A tryptophan sits on a helix of the target, an Immunity protein 35 domain-containing protein, surrounded by smaller hydrophobic side chains. Beside that patch runs a strand whose backbone is open to hydrogen bonding.

The target sequence: MDFSKARRIAEAWVDIVTESNSELDRDLTITKPYGWMFCWNSKKFLADRTVEENALVGNVPIFIDRVNGELLCVGPFGLAGPRGVHWFAEYEASIPPARLLMTPEQPHWES

The starting design, a 66-residue minibinder: SREEHLKKLKEKYKEYGIDIDYEDGEVFIPARIPVDIPDDASEEEAEEAEKRFKDLLREFLKDLSQ

Backbone model:
Amino acid sequence: MDFSKARRIAEAWVDIVTESNSELDRDLTITKPYGWMFCWNSKKFLADRTVEENALVGNVPIFIDRVNGELLCVGPFGLAGPRGVHWFAEYEASIPPARLLMTPEQPHWES
Amino acid sequence: SREEHLKKLKEKYKEYGIDIDYEDGEVFIPARIPVDIPDDASEEEAEEAEKRFKDLLREFLKDLSQ
């Protein structure tokens, strides 16, 4: 899966889960050899980061694994419970070492 | 019960490739949702895959909220 396809899915997830109130925070995207971590926040906060009350609390990034073809998310609504905040460290520890050596694809948001 | 509801949902969505993890009546992390779109997919194939993902996600969220 290339970045363009992963981006389509991440945008669709955020739109559906938040009923169009949120969007991806593009500049915070984390690139891994085996996929991308997409951060997201309310559209209001992203339009004006100085209005702190618009920032979401407990909103956890999603990860799209380009090798497995899977979207990984905290709960069905992307919000952390008490037990969910460390999930990615455990997921990454399970990744076969050979995948860590893959050539990463950098995000490209132009279009 | 909540536990029985989640058990039924885990079985229901297994055939669609969604893997959920839960404990004490809560869905734990990560929920793994299939999104595989091959690099060589045509635009039409990618649109169909995205549509299937959206439809599946909407139904999944609806069931979880019940």

The binder's second helix lay across that tryptophan, Trp13, while its third strand paired with target Leu71 and Cys73. Every structure and binding outcome here was predicted, and none was measured. Each design was made from the best one so far, the incumbent, and edits carried forward only when they produced a new incumbent.

The first design changed Lys54 to Met and Leu64 to Phe in the binder's second helix. The lysine had rested on target Ala12 and Ile16, the leucine on target Pro76. The sequence was predicted to bind about as tightly as the incumbent. Both replacements kept those partners, methionine plausibly standing in for lysine's hydrocarbon stem.

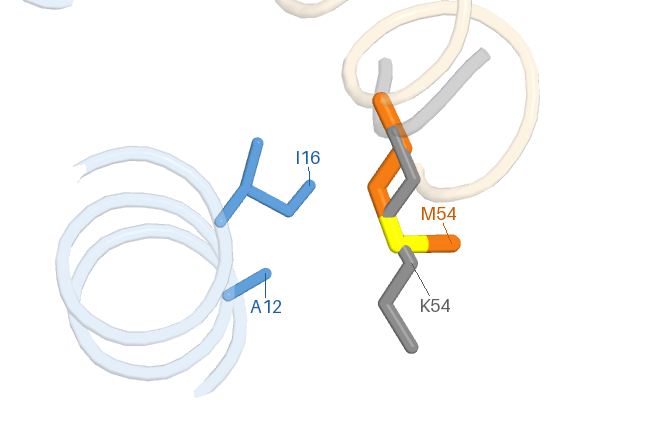
Binder Lys54 to Met, with the old side chain gray, the new one orange, and target Ala12 and Ile16 blue. These views use one predicted model apiece and draw its polar contacts as dashes; the text follows the consensus of the predictions, so the two can differ.

Next came binder Lys54 to Trp, at the same spot over target Ala12 and Ile16. For this variant, modelled binding was far worse. The complex could not be placed reliably, so its contacts are unknown, though the broad ring may have been too bulky between the helices.

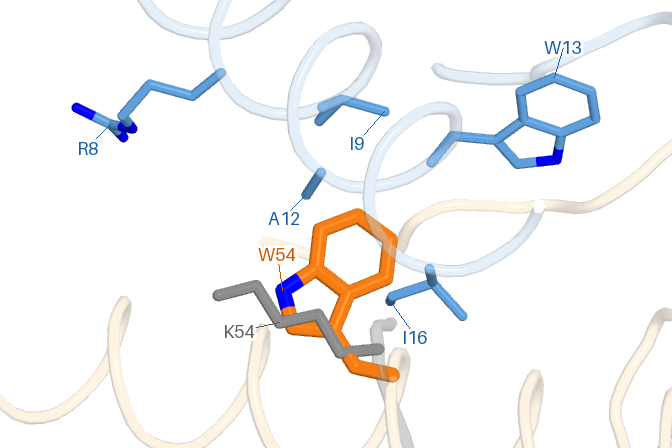
Binder Lys54 to Trp, with target Ala12, Trp13 and Ile16.

In a binder loop, Ile29, which touched target Val74 and Trp87, became Gln. The expected outcome for binding was little change. Glutamine settled against target Cys73 instead, suggesting that the isoleucine's original contacts were replaceable.

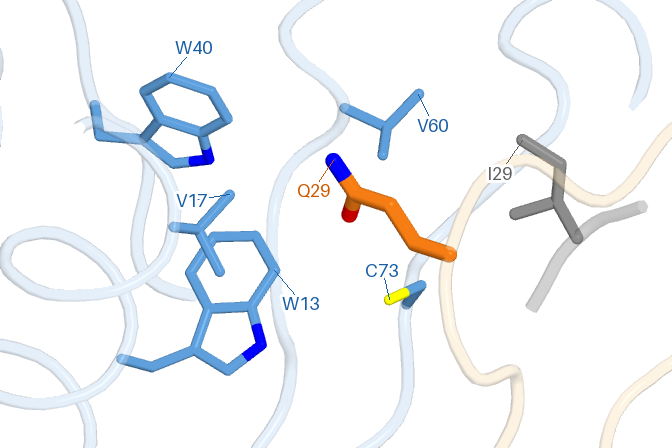
Binder Ile29 to Gln near target Trp13, Val17 and Cys73, with the old binder laid onto the new pose.

Binder Val35 to Trp altered a loop residue nestled among target Met1, Ile9, Gly69, Glu70 and Leu71. Compared with the incumbent, it produced far looser predicted binding. Tryptophan kept only Ile9 and a backbone hydrogen bond to Gly69, and binder Ala31 lost its bond to target Cys73. The oversized ring probably pried the strands apart.

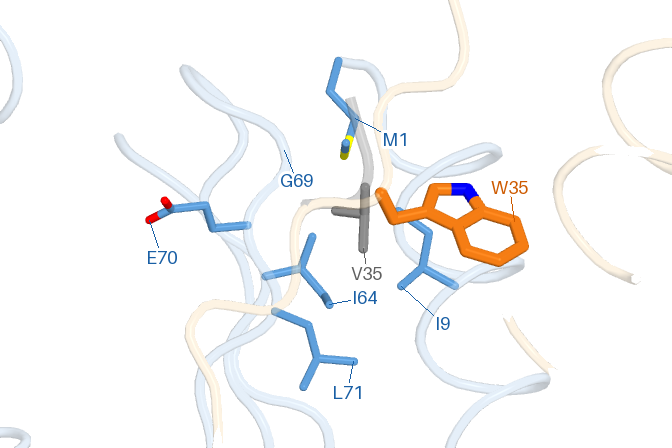
Binder Val35 to Trp among target Met1, Ile9, Gly69 and Leu71.

On the binder's third strand, Arg32 lay against target Glu70 and Leu72. The computed verdict on Arg32 to Trp was reduced binding. Tryptophan held Leu72 but gave up Glu70, an acidic neighbor likely better suited to a flexible, positive side chain.

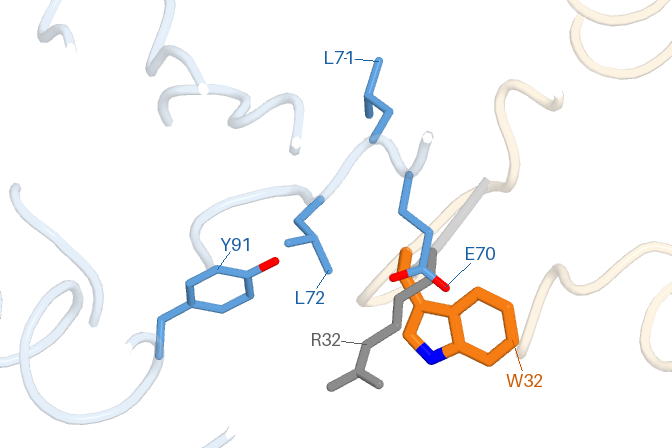
Binder Arg32 to Trp beside target Glu70, Leu72 and Tyr91.

Leu57 to Met changed a binder helix residue resting on target Trp13 and Ile16. The sequence bound with roughly unchanged tightness in the prediction. Methionine reached both residues, as one might expect from a hydrophobic side chain of similar size.

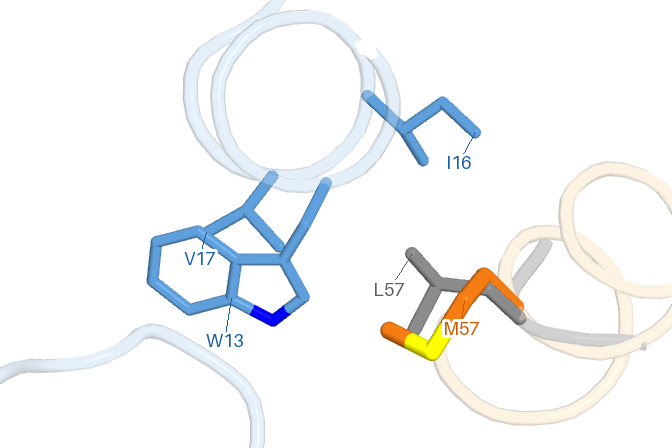
Binder Leu57 to Met with target Trp13, Ile16 and Val17.

Two binder loop edits came together, Ile29 to Trp and Val35 to Tyr. The isoleucine had touched target Val74 and Trp87, and the valine had occupied the hollow between target Met1, Ile9 and Leu71. This variant was predicted to bind worse. Trp29 moved to target Cys73, while Tyr35 lost its packing along the target strand. Binder Ala31's backbone bond broke again, hinting at crowding by a ring at 35, though either edit could have contributed.

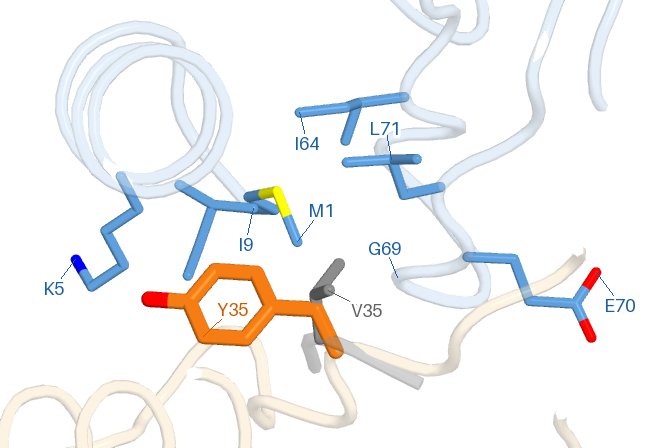
Binder Val35 to Tyr among target Met1, Ile9, Gly69 and Leu71.

The binder then received Asp36 to Met and Glu43 to Gly. The loop aspartate had packed and backbone-bonded with target Gly69, and the helix glutamate had formed a salt bridge with target Arg8. The outcome was a decline in modelled binding. Met36 kept just the backbone bond, and Gly43 made no lasting contact. Losing the charge pair is one plausible cause.

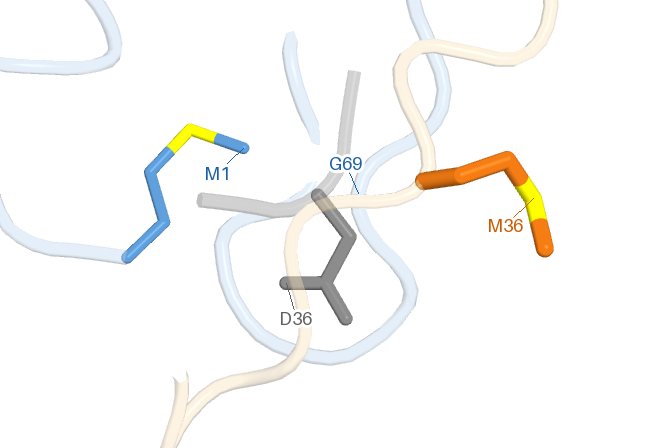
Binder Asp36 to Met beside target Met1 and Gly69.

Binder Val35 to Ile added a single carbon in the hollow lined by target Met1, Ile9 and Leu71. It produced tighter predicted binding and became the incumbent. Isoleucine kept all of valine's contacts, apparently filling the space more snugly. Elsewhere a few contacts slipped, but binder Asp21 gained a salt bridge to target Arg83, and binder Ile29 reached target Gly75 and Pro76.

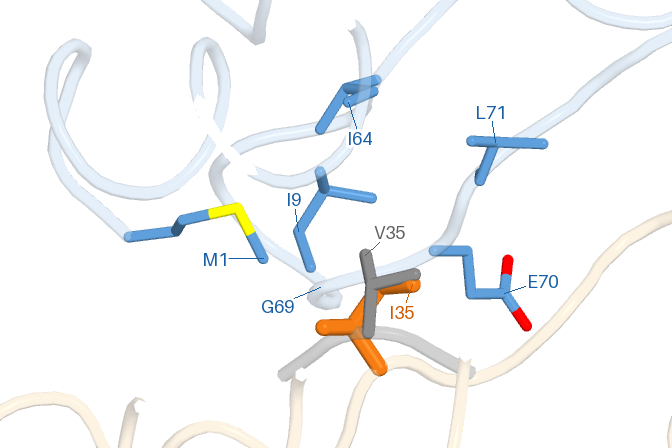
Binder Val35 to Ile among target Met1, Ile9, Ile64 and Leu71.

The next design paired Glu11 to Lys, away from the interface on the binder's first helix, with Ala31 to Val, whose backbone bonded to target Cys73. The verdict was sharply reduced predicted binding. Val31 kept the bond and pressed on Cys73 and Gly75, but the new contacts of binder Asp21 and Ile29 vanished. A branched side chain may have crowded the strand pairing.

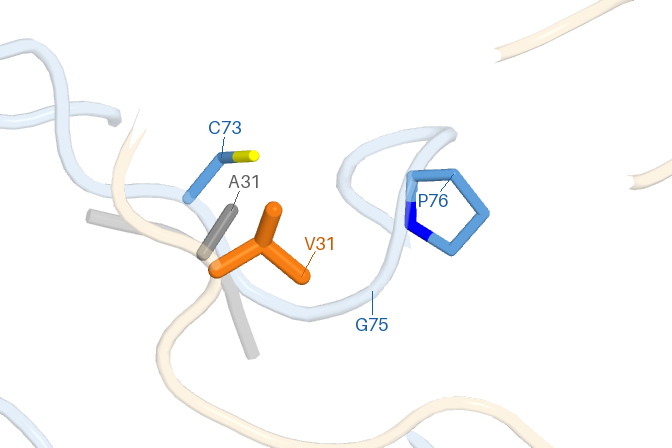
Binder Ala31 to Val with target Cys73, Gly75 and Pro76.

Phe28 to Val shrank a residue on the binder's second strand that leaned on target Val74 and Arg83. This sequence was expected to bind more loosely. Valine made no stable contact, and its neighbor Ile29 let go of target Gly75 and Pro76. The ring's reach probably helped anchor this end.

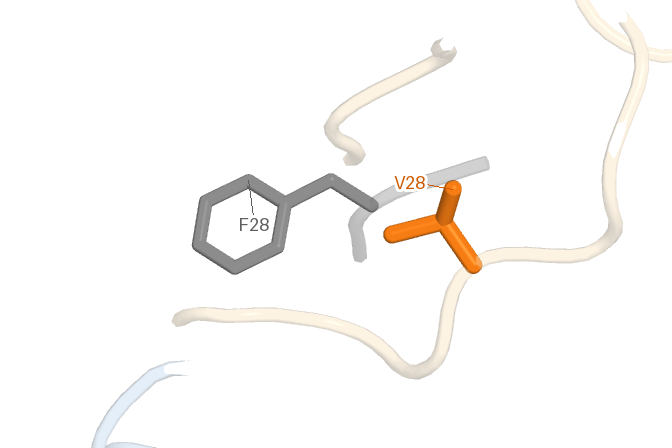
Binder Phe28 to Val, with the old binder laid onto the new pose and no target residue close enough to draw.

Ile29 to Thr arrived with Leu61 to Ala. The binder's isoleucine had engaged target Gly75 and Pro76, and its helix leucine had covered target Ile16 and Val17. Computed binding for the variant was far worse. Neither new residue held the target, and binder Phe53 came off target Trp13. Lost hydrophobic surface is a likely reason, though the blame cannot be divided.

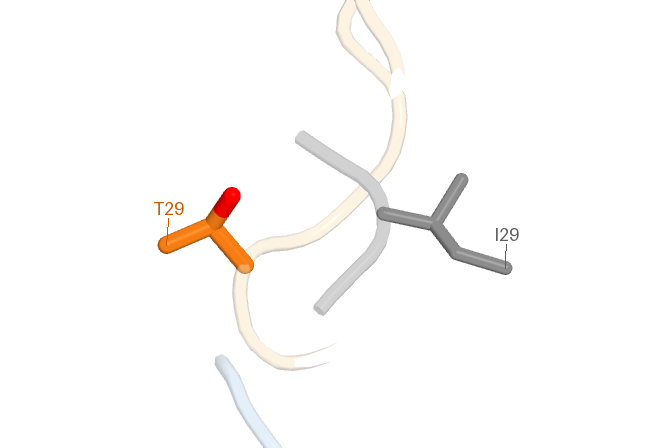
Binder Ile29 to Thr, with the old binder laid onto the new pose and no target residue in drawing range.

Another design combined binder Glu11 to Lys, still outside the interface, with Ala46 to Val, where the second helix touched target Lys5. The outcome was an improvement in predicted binding, and both edits joined Ile35 in the new incumbent. Val46 reached target Arg8 as well as Lys5, and binder Phe28, Pro30 and Arg32 gathered on target Trp87. Extra packing is a tempting explanation, but Lys11, despite making no contact, shifted the overall charge and may share the credit.

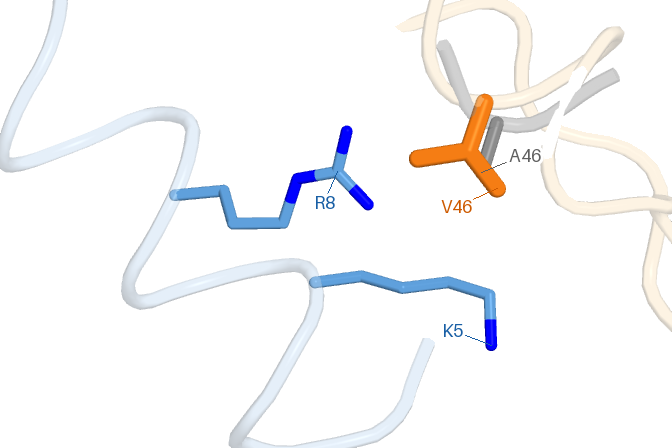
Binder Ala46 to Val against target Lys5 and Arg8.

Asp36 to Gly and Ile37 to Leu altered adjacent binder loop residues. The aspartate now had no regular partner, while the isoleucine touched target Lys5. Against the incumbent, the pair produced looser modelled binding. Gly36 bonded to target Gly69 and Leu37 added target Met1, but binder Phe28 and Pro30 left target Trp87, perhaps outweighing those local gains.

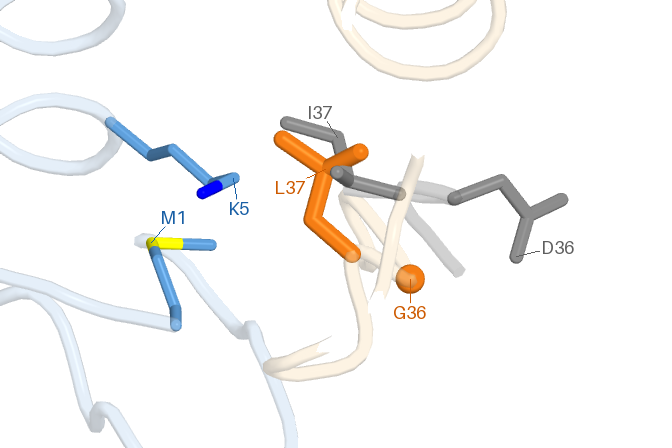
Binder Asp36 to Gly and Ile37 to Leu, with target Met1 and Lys5.

Binder Ala31 to Val was then tried alone, at the backbone link to target Cys73. The verdict was greatly reduced predicted binding. This time the bond was lost, and valine only grazed target Leu71 and Leu72. Valine was thus enough to do the damage, suggesting that this position has very little room.

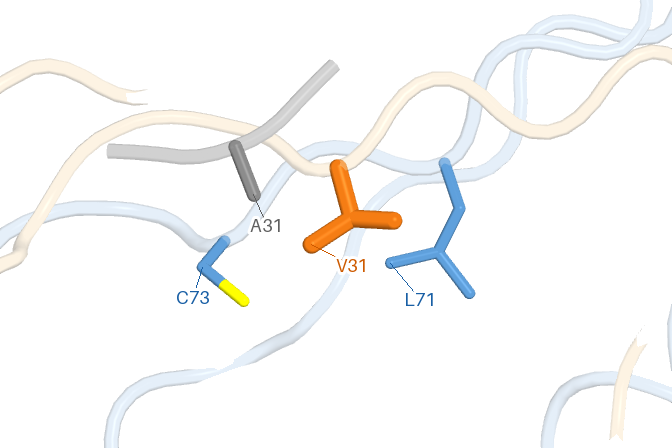
Binder Ala31 to Val beside target Leu71 and Cys73.

Ile29 to Leu came with Glu47 to Asp. The binder's isoleucine now lay on target Pro76 and Phe77, while its helix glutamate just brushed target Arg8. The sequence was predicted to bind far more loosely. Asp47 gained a salt bridge to Arg8, but Leu29 shifted to target Val74, and binder Arg32 lost target Trp87 and its salt bridge to Glu70. These modest edits seemingly resettled the interface, though neither was tested alone.

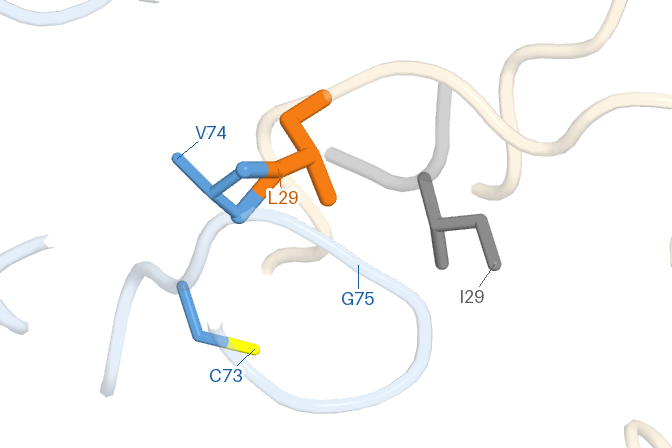
Binder Ile29 to Leu near target Cys73, Val74 and Gly75, with the old binder laid onto the new pose.

Next were binder Arg32 to Trp and Phe53 to Ile. The arginine had paired with target Glu70 and lain along Leu72, Trp87 and Tyr91; the helix phenylalanine had spanned target Ile9, Ala12, Trp13 and Leu71. The variant's modelled binding was much worse. Trp32 kept Leu72 and traded the salt bridge for a hydrogen bond, while Ile53 reached only Ile9. Both losses probably mattered.

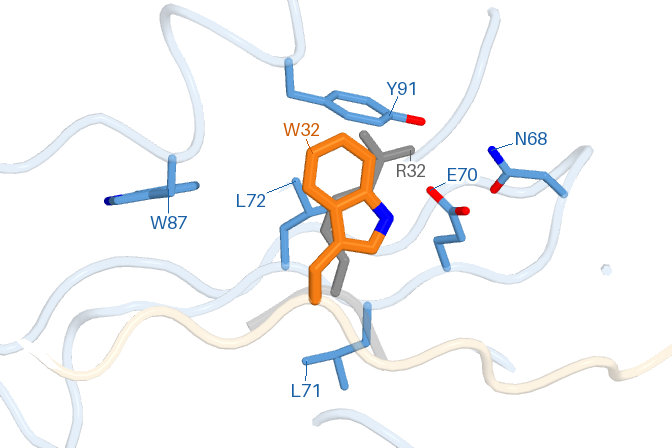
Binder Arg32 to Trp among target Glu70, Leu72, Trp87 and Tyr91.

A single edit followed, binder Asp36 to Gly, at a loop position with no persistent target contact. The outcome was a decline in expected binding. Glycine scarcely met target Gly69, and binder Phe28 and Pro30 again left target Trp87. Local contacts do not explain this, although a floppier loop might.

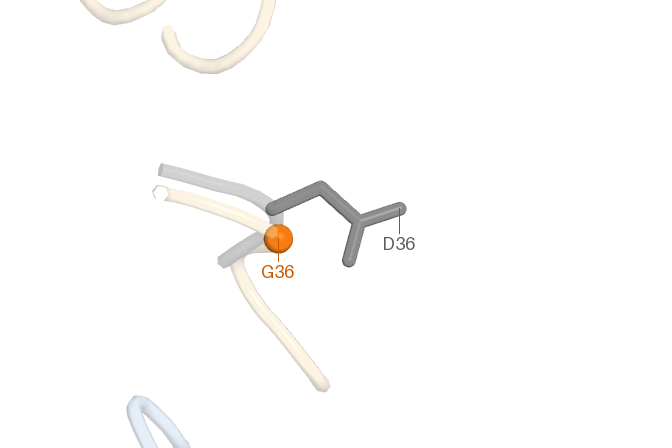
Binder Asp36 to Gly, with no target residue near enough to show.

Binder Pro30 to Ile and Ala31 to Gly changed the residues that touched target Trp87 and bonded to target Cys73, respectively. Together they produced predicted binding about equivalent to the incumbent's. Ile30 only skimmed target Cys73 and Val74, while Gly31 preserved the backbone bond, consistent with a need for a small residue there.

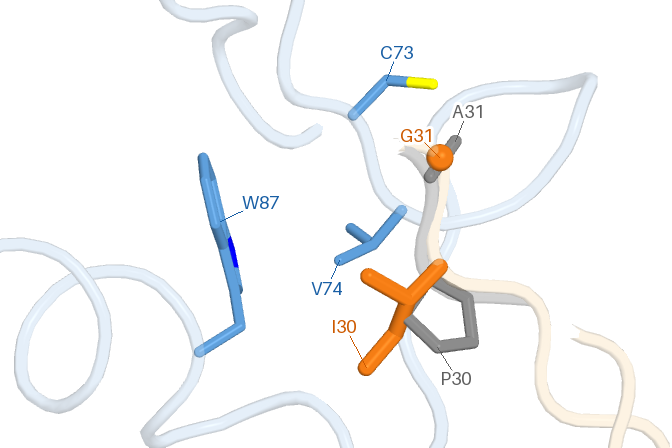
Binder Pro30 to Ile and Ala31 to Gly, with target Cys73, Val74 and Trp87.

The best design overall carried Glu11 to Lys, Val35 to Ile and Ala46 to Val. It was predicted to bind far better than the start, with a confidently modelled interface.

Its sequence: SREEHLKKLKKKYKEYGIDIDYEDGEVFIPARIPIDIPDDASEEEVEEAEKRFKDLLREFLKDLSQ

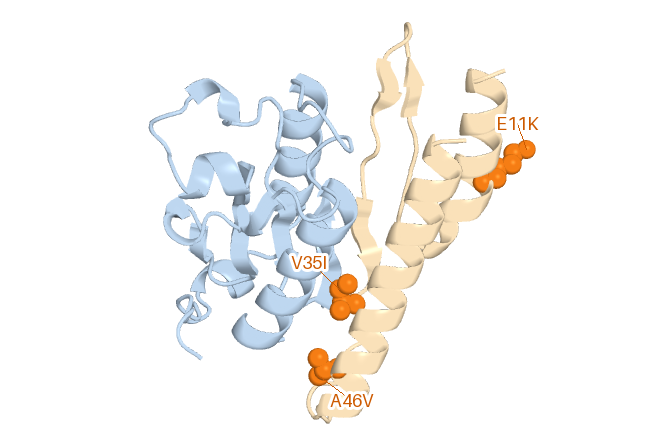
The final complex, with the target pale blue, the binder pale orange and the side chains that differ from the start as orange spheres.

For this target, the predictions favor a binder that pairs its backbone with target Gly69, Leu71 and Cys73, through binder positions 35, 33 and 31. Position 31 should stay small, and 35 did best with isoleucine. Around them, the models prefer a ring at binder 28 against target Arg83 and Trp87, and arginine at binder 32 beside target Glu70.

On the binder helix, the favored design covers the target's Trp13 patch with Phe53, Leu57 (or methionine) and Leu61, and meets target Arg8 with Glu43, Glu50 and Val46. The predictions discourage valine at binder 31, aromatics at 35, tryptophan at 32 or 54, glycine at 36, and trimming the large hydrophobic residues that already reach the target.